# An antibody Fv against a Halioglobus CheW-like domain-containing protein

The starting design is an antibody Fv set against a CheW-like domain-containing protein from Halioglobus sp.

Target: MTDETKLWCALIPCSRTETWAVPQNCLAEIVTLHTDALQPPAQIIWRERTVPVLDLGGEEGPEWQQPHRDAGLVAVFLGLRGDDCEYWAVAIRGDGLKVAPLVPAEVEDAPGQARDYATAAFTFHGQLCQVPDLDSFQKKIAVSSMVA

Starting design: VH: DVQLQESGPSLVKPSQTLSLTCSVTGDSITRGFWSWIRKFPGNRLEYMGYVDSDGDTYYNPSLKSRISITRDTSKNQYYLDLNSVTTEDTATYYCANLSKNYWGQGTLVTVSA VL: DIVLTQSPATLSVTPGNSVSLSCRASQSVRGYLHWYQQKSHESPRLLIKFANQLISGIPSRFSGSGSGTDFTLSINSVETEDFGMYFCQQTLDLPFTFGGGTKLEIK

Folding the sequences together gives this model.
Amino acid sequence: MTDETKLWCALIPCSRTETWAVPQNCLAEIVTLHTDALQPPAQIIWRERTVPVLDLGGEEGPEWQQPHRDAGLVAVFLGLRGDDCEYWAVAIRGDGLKVAPLVPAEVEDAPGQARDYATAAFTFHGQLCQVPDLDSFQKKIAVSSMVA
Amino acid sequence: DVQLQESGPSLVKPSQTLSLTCSVTGDSITRGFWSWIRKFPGNRLEYMGYVDSDGDTYYNPSLKSRISITRDTSKNQYYLDLNSVTTEDTATYYCANLSKNYWGQGTLVTVSA
Amino acid sequence: DIVLTQSPATLSVTPGNSVSLSCRASQSVRGYLHWYQQKSHESPRLLIKFANQLISGIPSRFSGSGSGTDFTLSINSVETEDFGMYFCQQTLDLPFTFGGGTKLEIK
């Protein structure tokens, strides 16, 4: 009897009000940036690549820096097929990323609370989650980062 | 070495279509974002639009009804068409790929009767 | 459209002195702000990308700072080849926009 593969979901707090829910296999790496900067950079060097960083937070969002004051986190996403932005990242704010198996009995659909960029919204363990349209975000970031 | 070269008429009459070609050597236009940017007398720069690796376009809303950007990947060229020009379209026109920091030398197009 | 306002419009400086050029955005562009130099009859030359990242081949006397709405390009010990026009550009939102420019000229 072979072991079954579970579907794992990453919950990424991106701002005070927006937590992303994405399949774990969309992520290449969670990167710790050692910095005294309070806000995430517009881009990072990751594995000798320049990777653009999306920040959904703002002055009113949770702080980007970790509680240890010397680091902030970004989640690096795998790029979608055939474009000029092979990888892109999002700033992780608040208490950091959580990884959980999706359990249908603990998921409640919340379509009326989906943001314009999301294909769906749901609650899981009391947390409202947005399922982002990753194709749309990758295009927007590629456009914004189209400077050398 | 990569080179972008604008070509086309230097004088266009009002109400006509301004048509420019960007010839690209040393890299392929099948990847990236290929832009048109113009500089008016008085040093004001305007981003006009792009064509991307999928052949999709973006046009500045200030030009949307008049602008067309197309490409011919077999010739490694992309094009600007600007319809119904007026004297206010007099500018130096640049083709550019901003992500690779490629710029053409620019070509002055004067719109005059 | 996001408006970028550059000041001063003209800056006269004696070579060897240092200068700062200002770019202010009408709304936050976060770090998506870039600086170009353009001399007469030349294409724009990218100096600084993403507010503070110096482009390879650009002299280290150029530096950039700022985030959000207020940005500064600094030139330490201006040299004669530095005279010309300087433009800021934002790429946070389409259409991309440029500032009106600062002319750096010899005093």
């Amino acid at each position: 009897m072979t072991d079954e593969t579970k579907l794992w979901c990453a919950l990424i707090p991106c701002s005070r009000t927006e937590t992303w829910a994405v399949p774990q296999n969309c992520l290449a790496e969670i990167v710790t940036l050692h910095t005294d900067a309070l806000q995430p950079p517009a881009q990072i060097i990751w594995r000798e690549r320049t990777v653009p960083v999306l920040d959904l937070g703002g002055e009113e969002g949770p702080e980007w820096q970790q509680p240890h004051r010397d680091a902030g986190l970004v989640a690096v996403f795998l790029g979608l097929r055939g474009d000029d932005c092979e990888y892109w990242a999002v700033a992780i704010r608040g208490d950091g990323l959580k990884v959980a198996p999706l359990v249908p009995a603990e998921v409640e659909d919340a379509p009326g609370q989906a943001r314009d960029y999301a294909t769906a919204a749901f609650t899981f363990h009391g947390q409202l989650c947005q399922v982002p349209d990753l194709d749309s975000f990758q295009k927007k970031i590629a456009v914004s980062s189209m400077v050398a | 070495d990569v080179q972008l070269q604008e070509s086309g008429p230097s004088l266009v009459k009002p109400s006509q279509t301004l048509s420019l070609t960007c010839s690209v050597t040393g890299d392929s236009i099948t990847r990236g974002f290929w832009s048109w940017i113009r500089k008016f007398p008085g040093n004001r720069l305007e981003y006009m639009g792009y064509v991307d690796s999928d052949g999709d376009t973006y046009y500045n809303p200030s030009l949307k009804s008049r602008i067309s950007i197309t490409r011919d990947t077999s010739k490694n060229q992309y094009y600007l068409d600007l319809n119904s020009v007026t004297t206010e379209d007099t500018a130096t026109y640049y083709c550019a790929n901003l992500s690779k920091n490629y710029w053409g030398q620019g070509t002055l197009v004067t719109v005059s009767a | 459209d996001i408006v970028l306002t550059q000041s001063p419009a003209t800056l006269s400086v004696t070579p060897g002195n240092s200068v700062s050029l200002s770019c202010r955005a009408s709304q936050s562009v976060r770090g998506y702000l870039h600086w170009y130099q353009q001399k007469s009859h030349e294409s724009p030359r990218l100096l600084i990308k993403f507010a503070n990242q110096l482009i390879s081949g650009i002299p280290s006397r150029f530096s950039g700072s700022g985030s959000g709405t207020d940005f500064t390009l600094s030139i330490n010990s201006v040299e004669t080849e530095d005279f010309g026009m300087y433009f800021c550009q934002q790429t946070l939102d389409l259409p991309f926009t440029f500032g009106g420019g600062t002319k750096l000229e010899i005093k």

HC and LC mark the antibody's heavy and light chains, each numbered sequentially. All structures and binding effects are computed, not measured.

The Fv cradles the target's last helix and tail. HC Phe33 and Tyr50 cover target Val143 and Met146, HC Leu98 and Ser99 pair with the tail's backbone, and LC Thr91 and Leu92 hydrogen-bond to target Ser144. Each variant is made from the template, the best design so far, and only improvements are kept.

## Variant 1

Should we expect HC p.Ser99Phe + LC p.Leu92Ile to boost binding?

Result: No, expect a decline. In the template, HC Ser99 bonds to target Met146 and Ala148, and LC Leu92 to target Ser144, both through their backbones. The variant cannot be placed reliably. A bulky ring may crowd the tail, but neither mutation is tested alone.

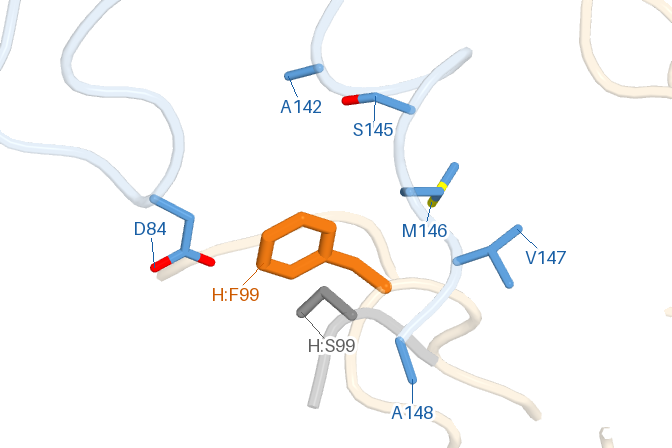
HC p.Ser99Phe, old side chain gray and new orange, with target Met146 to Ala148 in blue. Throughout, dashed lines are the polar contacts of just the one model drawn; some don't hold up in repeat predictions, and the text doesn't count them.

## Variant 2

Is HC p.Leu98Ala + LC p.Arg30Thr better, worse or the same as the template?

Result: Worse, by prediction. HC Ala98 still touches target Met146, but its backbone bond moves from target Ala148 to Val147, and HC Ser99 loses its tail bonds, suggesting that the tail slips. LC Thr30 gives up arginine's contact with target Asp55.

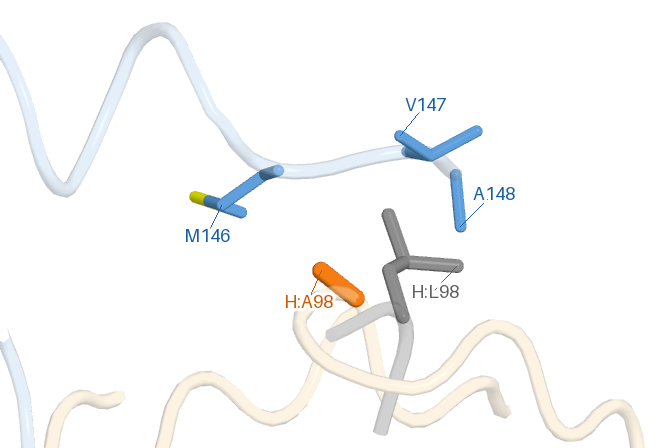
HC p.Leu98Ala with target Met146, Val147 and Ala148.

## Variant 3

What outcome is expected for HC p.Phe33Trp + LC p.Tyr32Phe + LC p.Thr91Ala?

Result: Likely severely impaired. Beforehand, HC Phe33 lies along the target helix, LC Tyr32 bonds to target Val53's backbone, and LC Thr91 holds target Ser144. Enlarging one ring and removing two hydroxyls leaves no trustworthy complex, so blame cannot be divided.

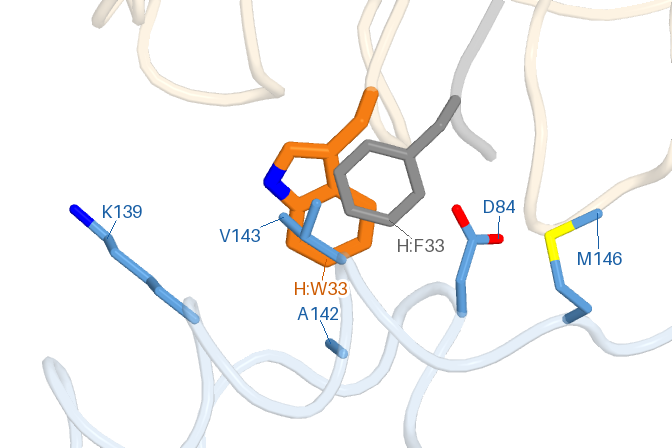
HC p.Phe33Trp with target Lys139, Ala142, Val143 and Met146.

## Variant 4

Should HC p.Arg31Asp strengthen binding?

Result: No, expect no change. Neither side chain holds a lasting target contact at this CDR-H1 position, which probably explains why reversing the charge matters little. The template keeps arginine.

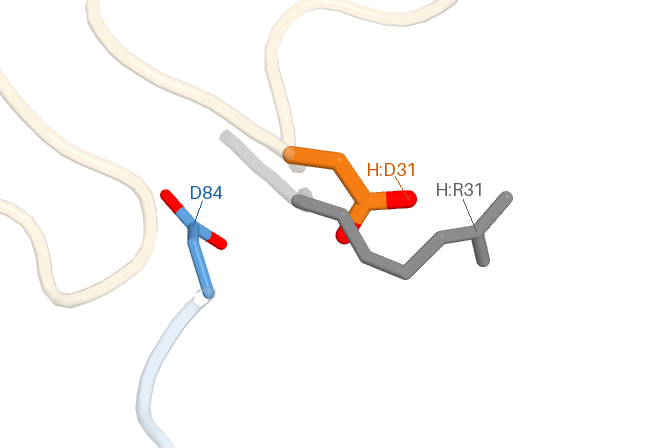
HC p.Arg31Asp with target Asp84.

## Variant 5

Is HC p.Tyr50Arg + HC p.Leu98Ser + LC p.Arg30Lys better, worse or the same?

Result: Predicted to be far worse. The template's HC Tyr50 and Leu98 both rest against target Met146, and LC Arg30 against target Asp55. No dependable arrangement emerges afterward; charged or polar replacements plausibly suit the greasy patch around that methionine poorly.

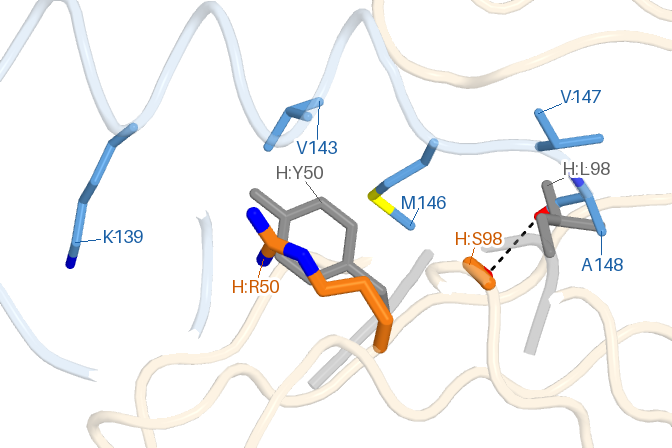
HC p.Tyr50Arg + HC p.Leu98Ser with target Val143 and Met146.

## Variant 6

How is HC p.Lys100Arg expected to fare?

Result: Likely improved, and it becomes the template. This CDR-H3 lysine has no steady partner, whereas arginine forms a salt bridge with target Asp84, perhaps helped by its broad guanidinium group. HC Asp54 also pairs with target Lys139, and HC Ser99 adds bonds to the target backbone, although some packing on target Met146 is lost.

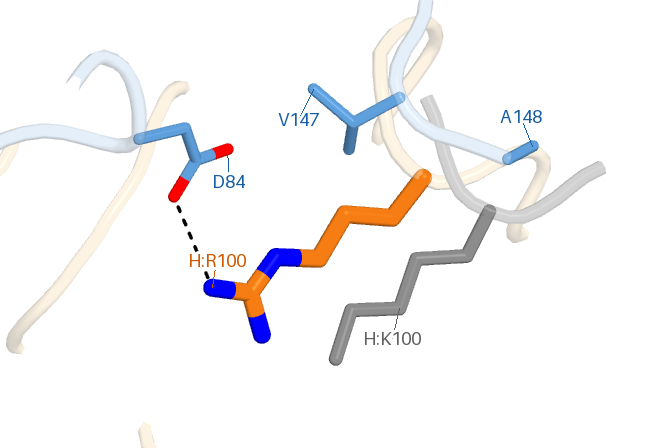
HC p.Lys100Arg with target Asp84, Val147 and Ala148.

## Variant 7

Should we expect a boost from HC p.Ser99Tyr + LC p.Phe96Trp?

Result: No, expect a steep decline. The template's HC Ser99 bonds to the backbone of target Ser145, Val147 and Ala148, while LC Phe96 touches target Val143. The larger rings may not fit, though no reliable model is available to show it.

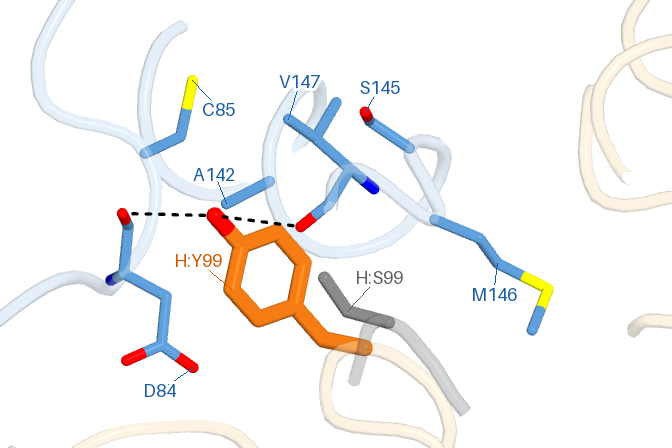
HC p.Ser99Tyr with target Ser145, Met146 and Val147.

## Variant 8

Does HC p.Ser99Pro + HC p.Arg100Asn + LC p.Gly31Thr do better, worse or the same?

Result: Worse, as modelled. HC Pro99, which lacks an amide hydrogen, leans on target Met146 without serine's hydrogen bonds. HC Asn100 drops the bridge to target Asp84, and either loss could matter. LC position 31 only grazes target Ala42, before and after.

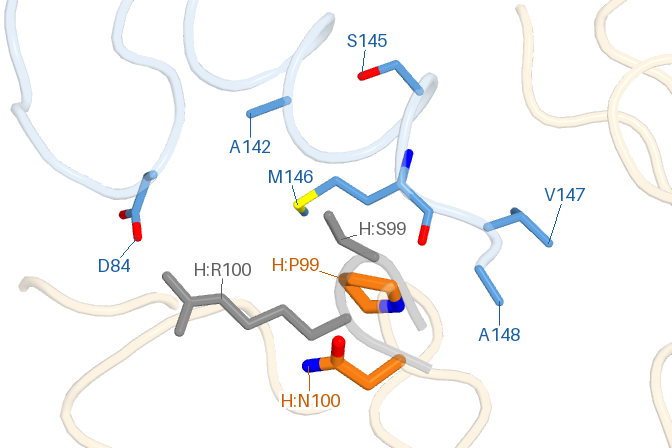
HC p.Ser99Pro + HC p.Arg100Asn with target Asp84 and Met146.

## Variant 9

What is the forecast for LC p.Gln53Glu?

Result: Likely impaired. Both glutamine and glutamate hydrogen-bond from CDR-L2 to target Gln43, so the contacts do not explain the decline.

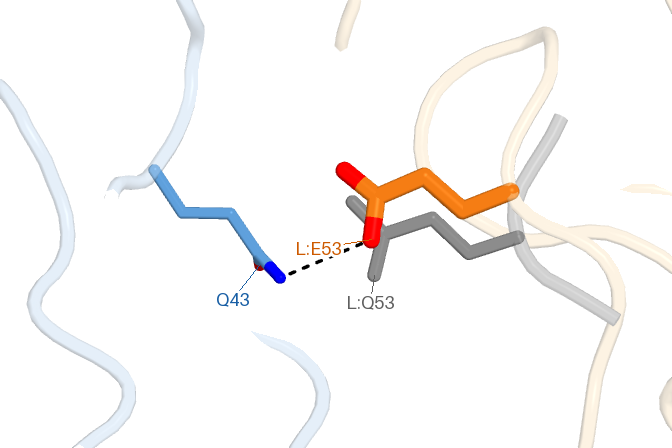
LC p.Gln53Glu with target Gln43.

## Variant 10

Should LC p.Tyr32Phe + LC p.Gln53Glu + LC p.Phe96Asn boost binding?

Result: Yes, a boost is likely, and all three enter the template. LC Phe32 keeps tyrosine's packing against target Ala42 and Ser144, while LC Asn96 lets go of target Val143. LC Glu53 now bonds to target Thr50 as well as Gln43, and LC Phe50 gains contact with target Ala42 and Thr50. Since glutamate alone is unfavorable, its effect may depend on the accompanying mutations.

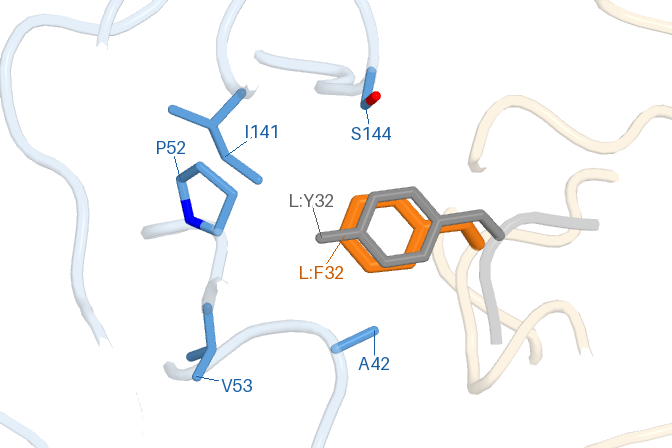
LC p.Tyr32Phe with target Ala42, Val53 and Ser144.

## Variant 11

Is LC p.Arg30Gly better, worse or the same as the template?

Result: Predicted to be worse. This CDR-L1 arginine bonds to the backbone of target Pro41 and Val53 and lies against target Asp55. Glycine, with no side chain, keeps none of these contacts, which probably loosens this edge of the interface.

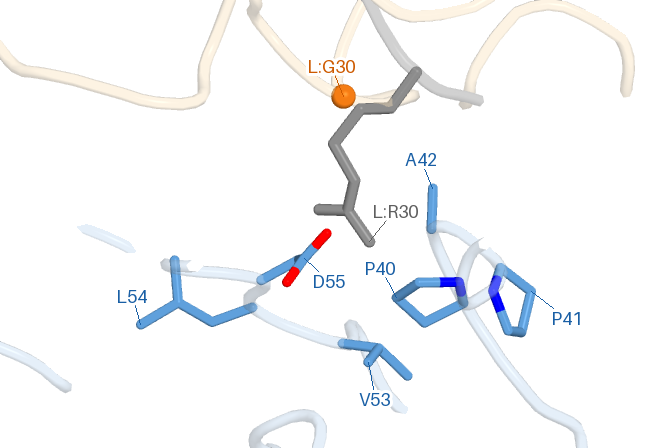
LC p.Arg30Gly with target Pro41, Val53 and Asp55.

## Variant 12

What outcome is expected for HC p.Asn97Gln + LC p.Gly31Ser + LC p.Phe50Leu?

Result: Likely greatly impaired. In the template, HC Asn97 and LC Gly31 hardly reach the target, whereas LC Phe50 spans target Ala42, Gln43, Thr50, Ser145 and Met146. Losing that ring is the natural suspect, but the mutation is not isolated and the variant has no convincing placement.

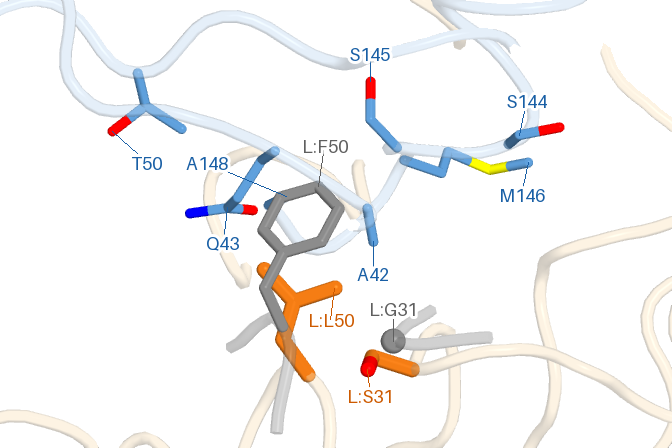
LC p.Gly31Ser + LC p.Phe50Leu with target Ala42, Gln43 and Thr50.

## Variant 13

Should we expect LC p.Phe32Leu to help binding?

Result: No, expect a large decline. Leucine keeps the contact with target Ala42 but not with target Ser144, and LC Phe50 and Glu53 lose interactions with target Thr50. A flat ring seems necessary to bridge the target's loop and helix here.

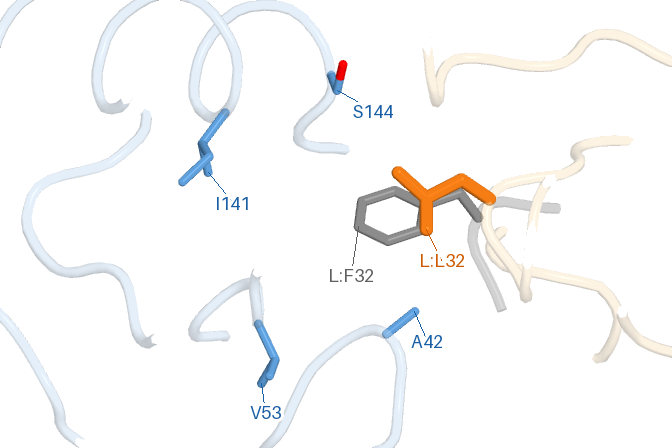
LC p.Phe32Leu with target Ala42 and Ser144.

## Variant 14

Is HC p.Ser99Lys + HC p.Asn101Ala better, worse or the same?

Result: Better, by prediction, and both are kept. HC Lys99 merely brushes target Asp84 and the tail, losing serine's backbone bond to target Val147. HC Ala101, like asparagine, skims target Ala148. HC Gly32 regains a bond to target Asp84 as HC Arg100 loses its bridge, and LC Leu46 reaches target Ala148. These trades do not clearly explain the gain.

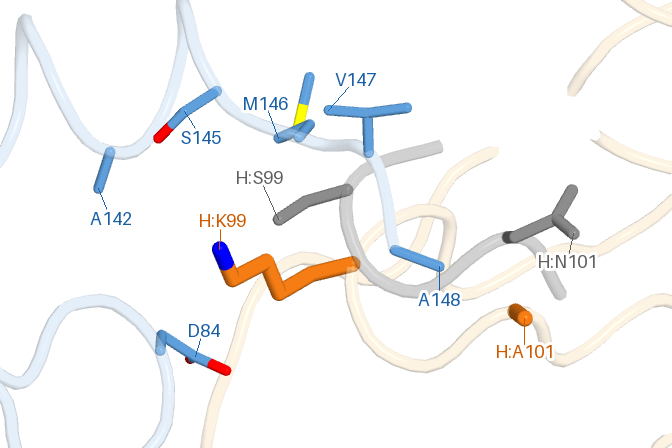
HC p.Ser99Lys + HC p.Asn101Ala with target Asp84, Val147 and Ala148.

## What this target wants

Variant 14 is the best overall, predicted to bind far better than the start. It carries HC p.Ser99Lys + HC p.Lys100Arg + HC p.Asn101Ala + LC p.Tyr32Phe + LC p.Gln53Glu + LC p.Phe96Asn.

Final design: VH: DVQLQESGPSLVKPSQTLSLTCSVTGDSITRGFWSWIRKFPGNRLEYMGYVDSDGDTYYNPSLKSRISITRDTSKNQYYLDLNSVTTEDTATYYCANLKRAYWGQGTLVTVSA VL: DIVLTQSPATLSVTPGNSVSLSCRASQSVRGFLHWYQQKSHESPRLLIKFANELISGIPSRFSGSGSGTDFTLSINSVETEDFGMYFCQQTLDLPNTFGGGTKLEIK

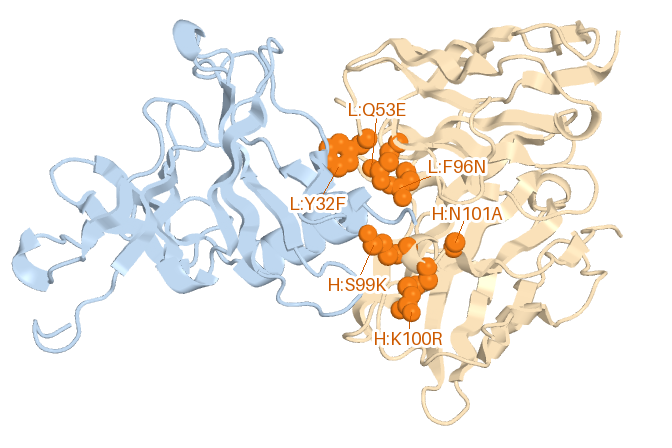
The final complex, target pale blue and antibody pale orange, with mutated side chains as orange spheres.

The predictions favor hydrophobic cover for target Val143 and Met146, supplied by HC Phe33, Tyr50 and Leu98, and aromatic rings at LC 32 and 50 beside target Ala42. Around this core they favor polar partners: HC Asp52, Asp54 and Asp56 for target Lys139, LC Thr91 for target Ser144, and LC Arg30 for the target backbone. Arginine is preferred to lysine at HC 100, although its salt bridge does not persist.

They disfavor leucine at LC 32 and glycine at LC 30. Less certainly, because other mutations come with them, they disfavor rings at HC 99, where flexible lysine is accepted, and smaller side chains at HC 98 or LC 50. Context matters too: LC Glu53 is unfavorable alone, yet belongs to the best predicted design.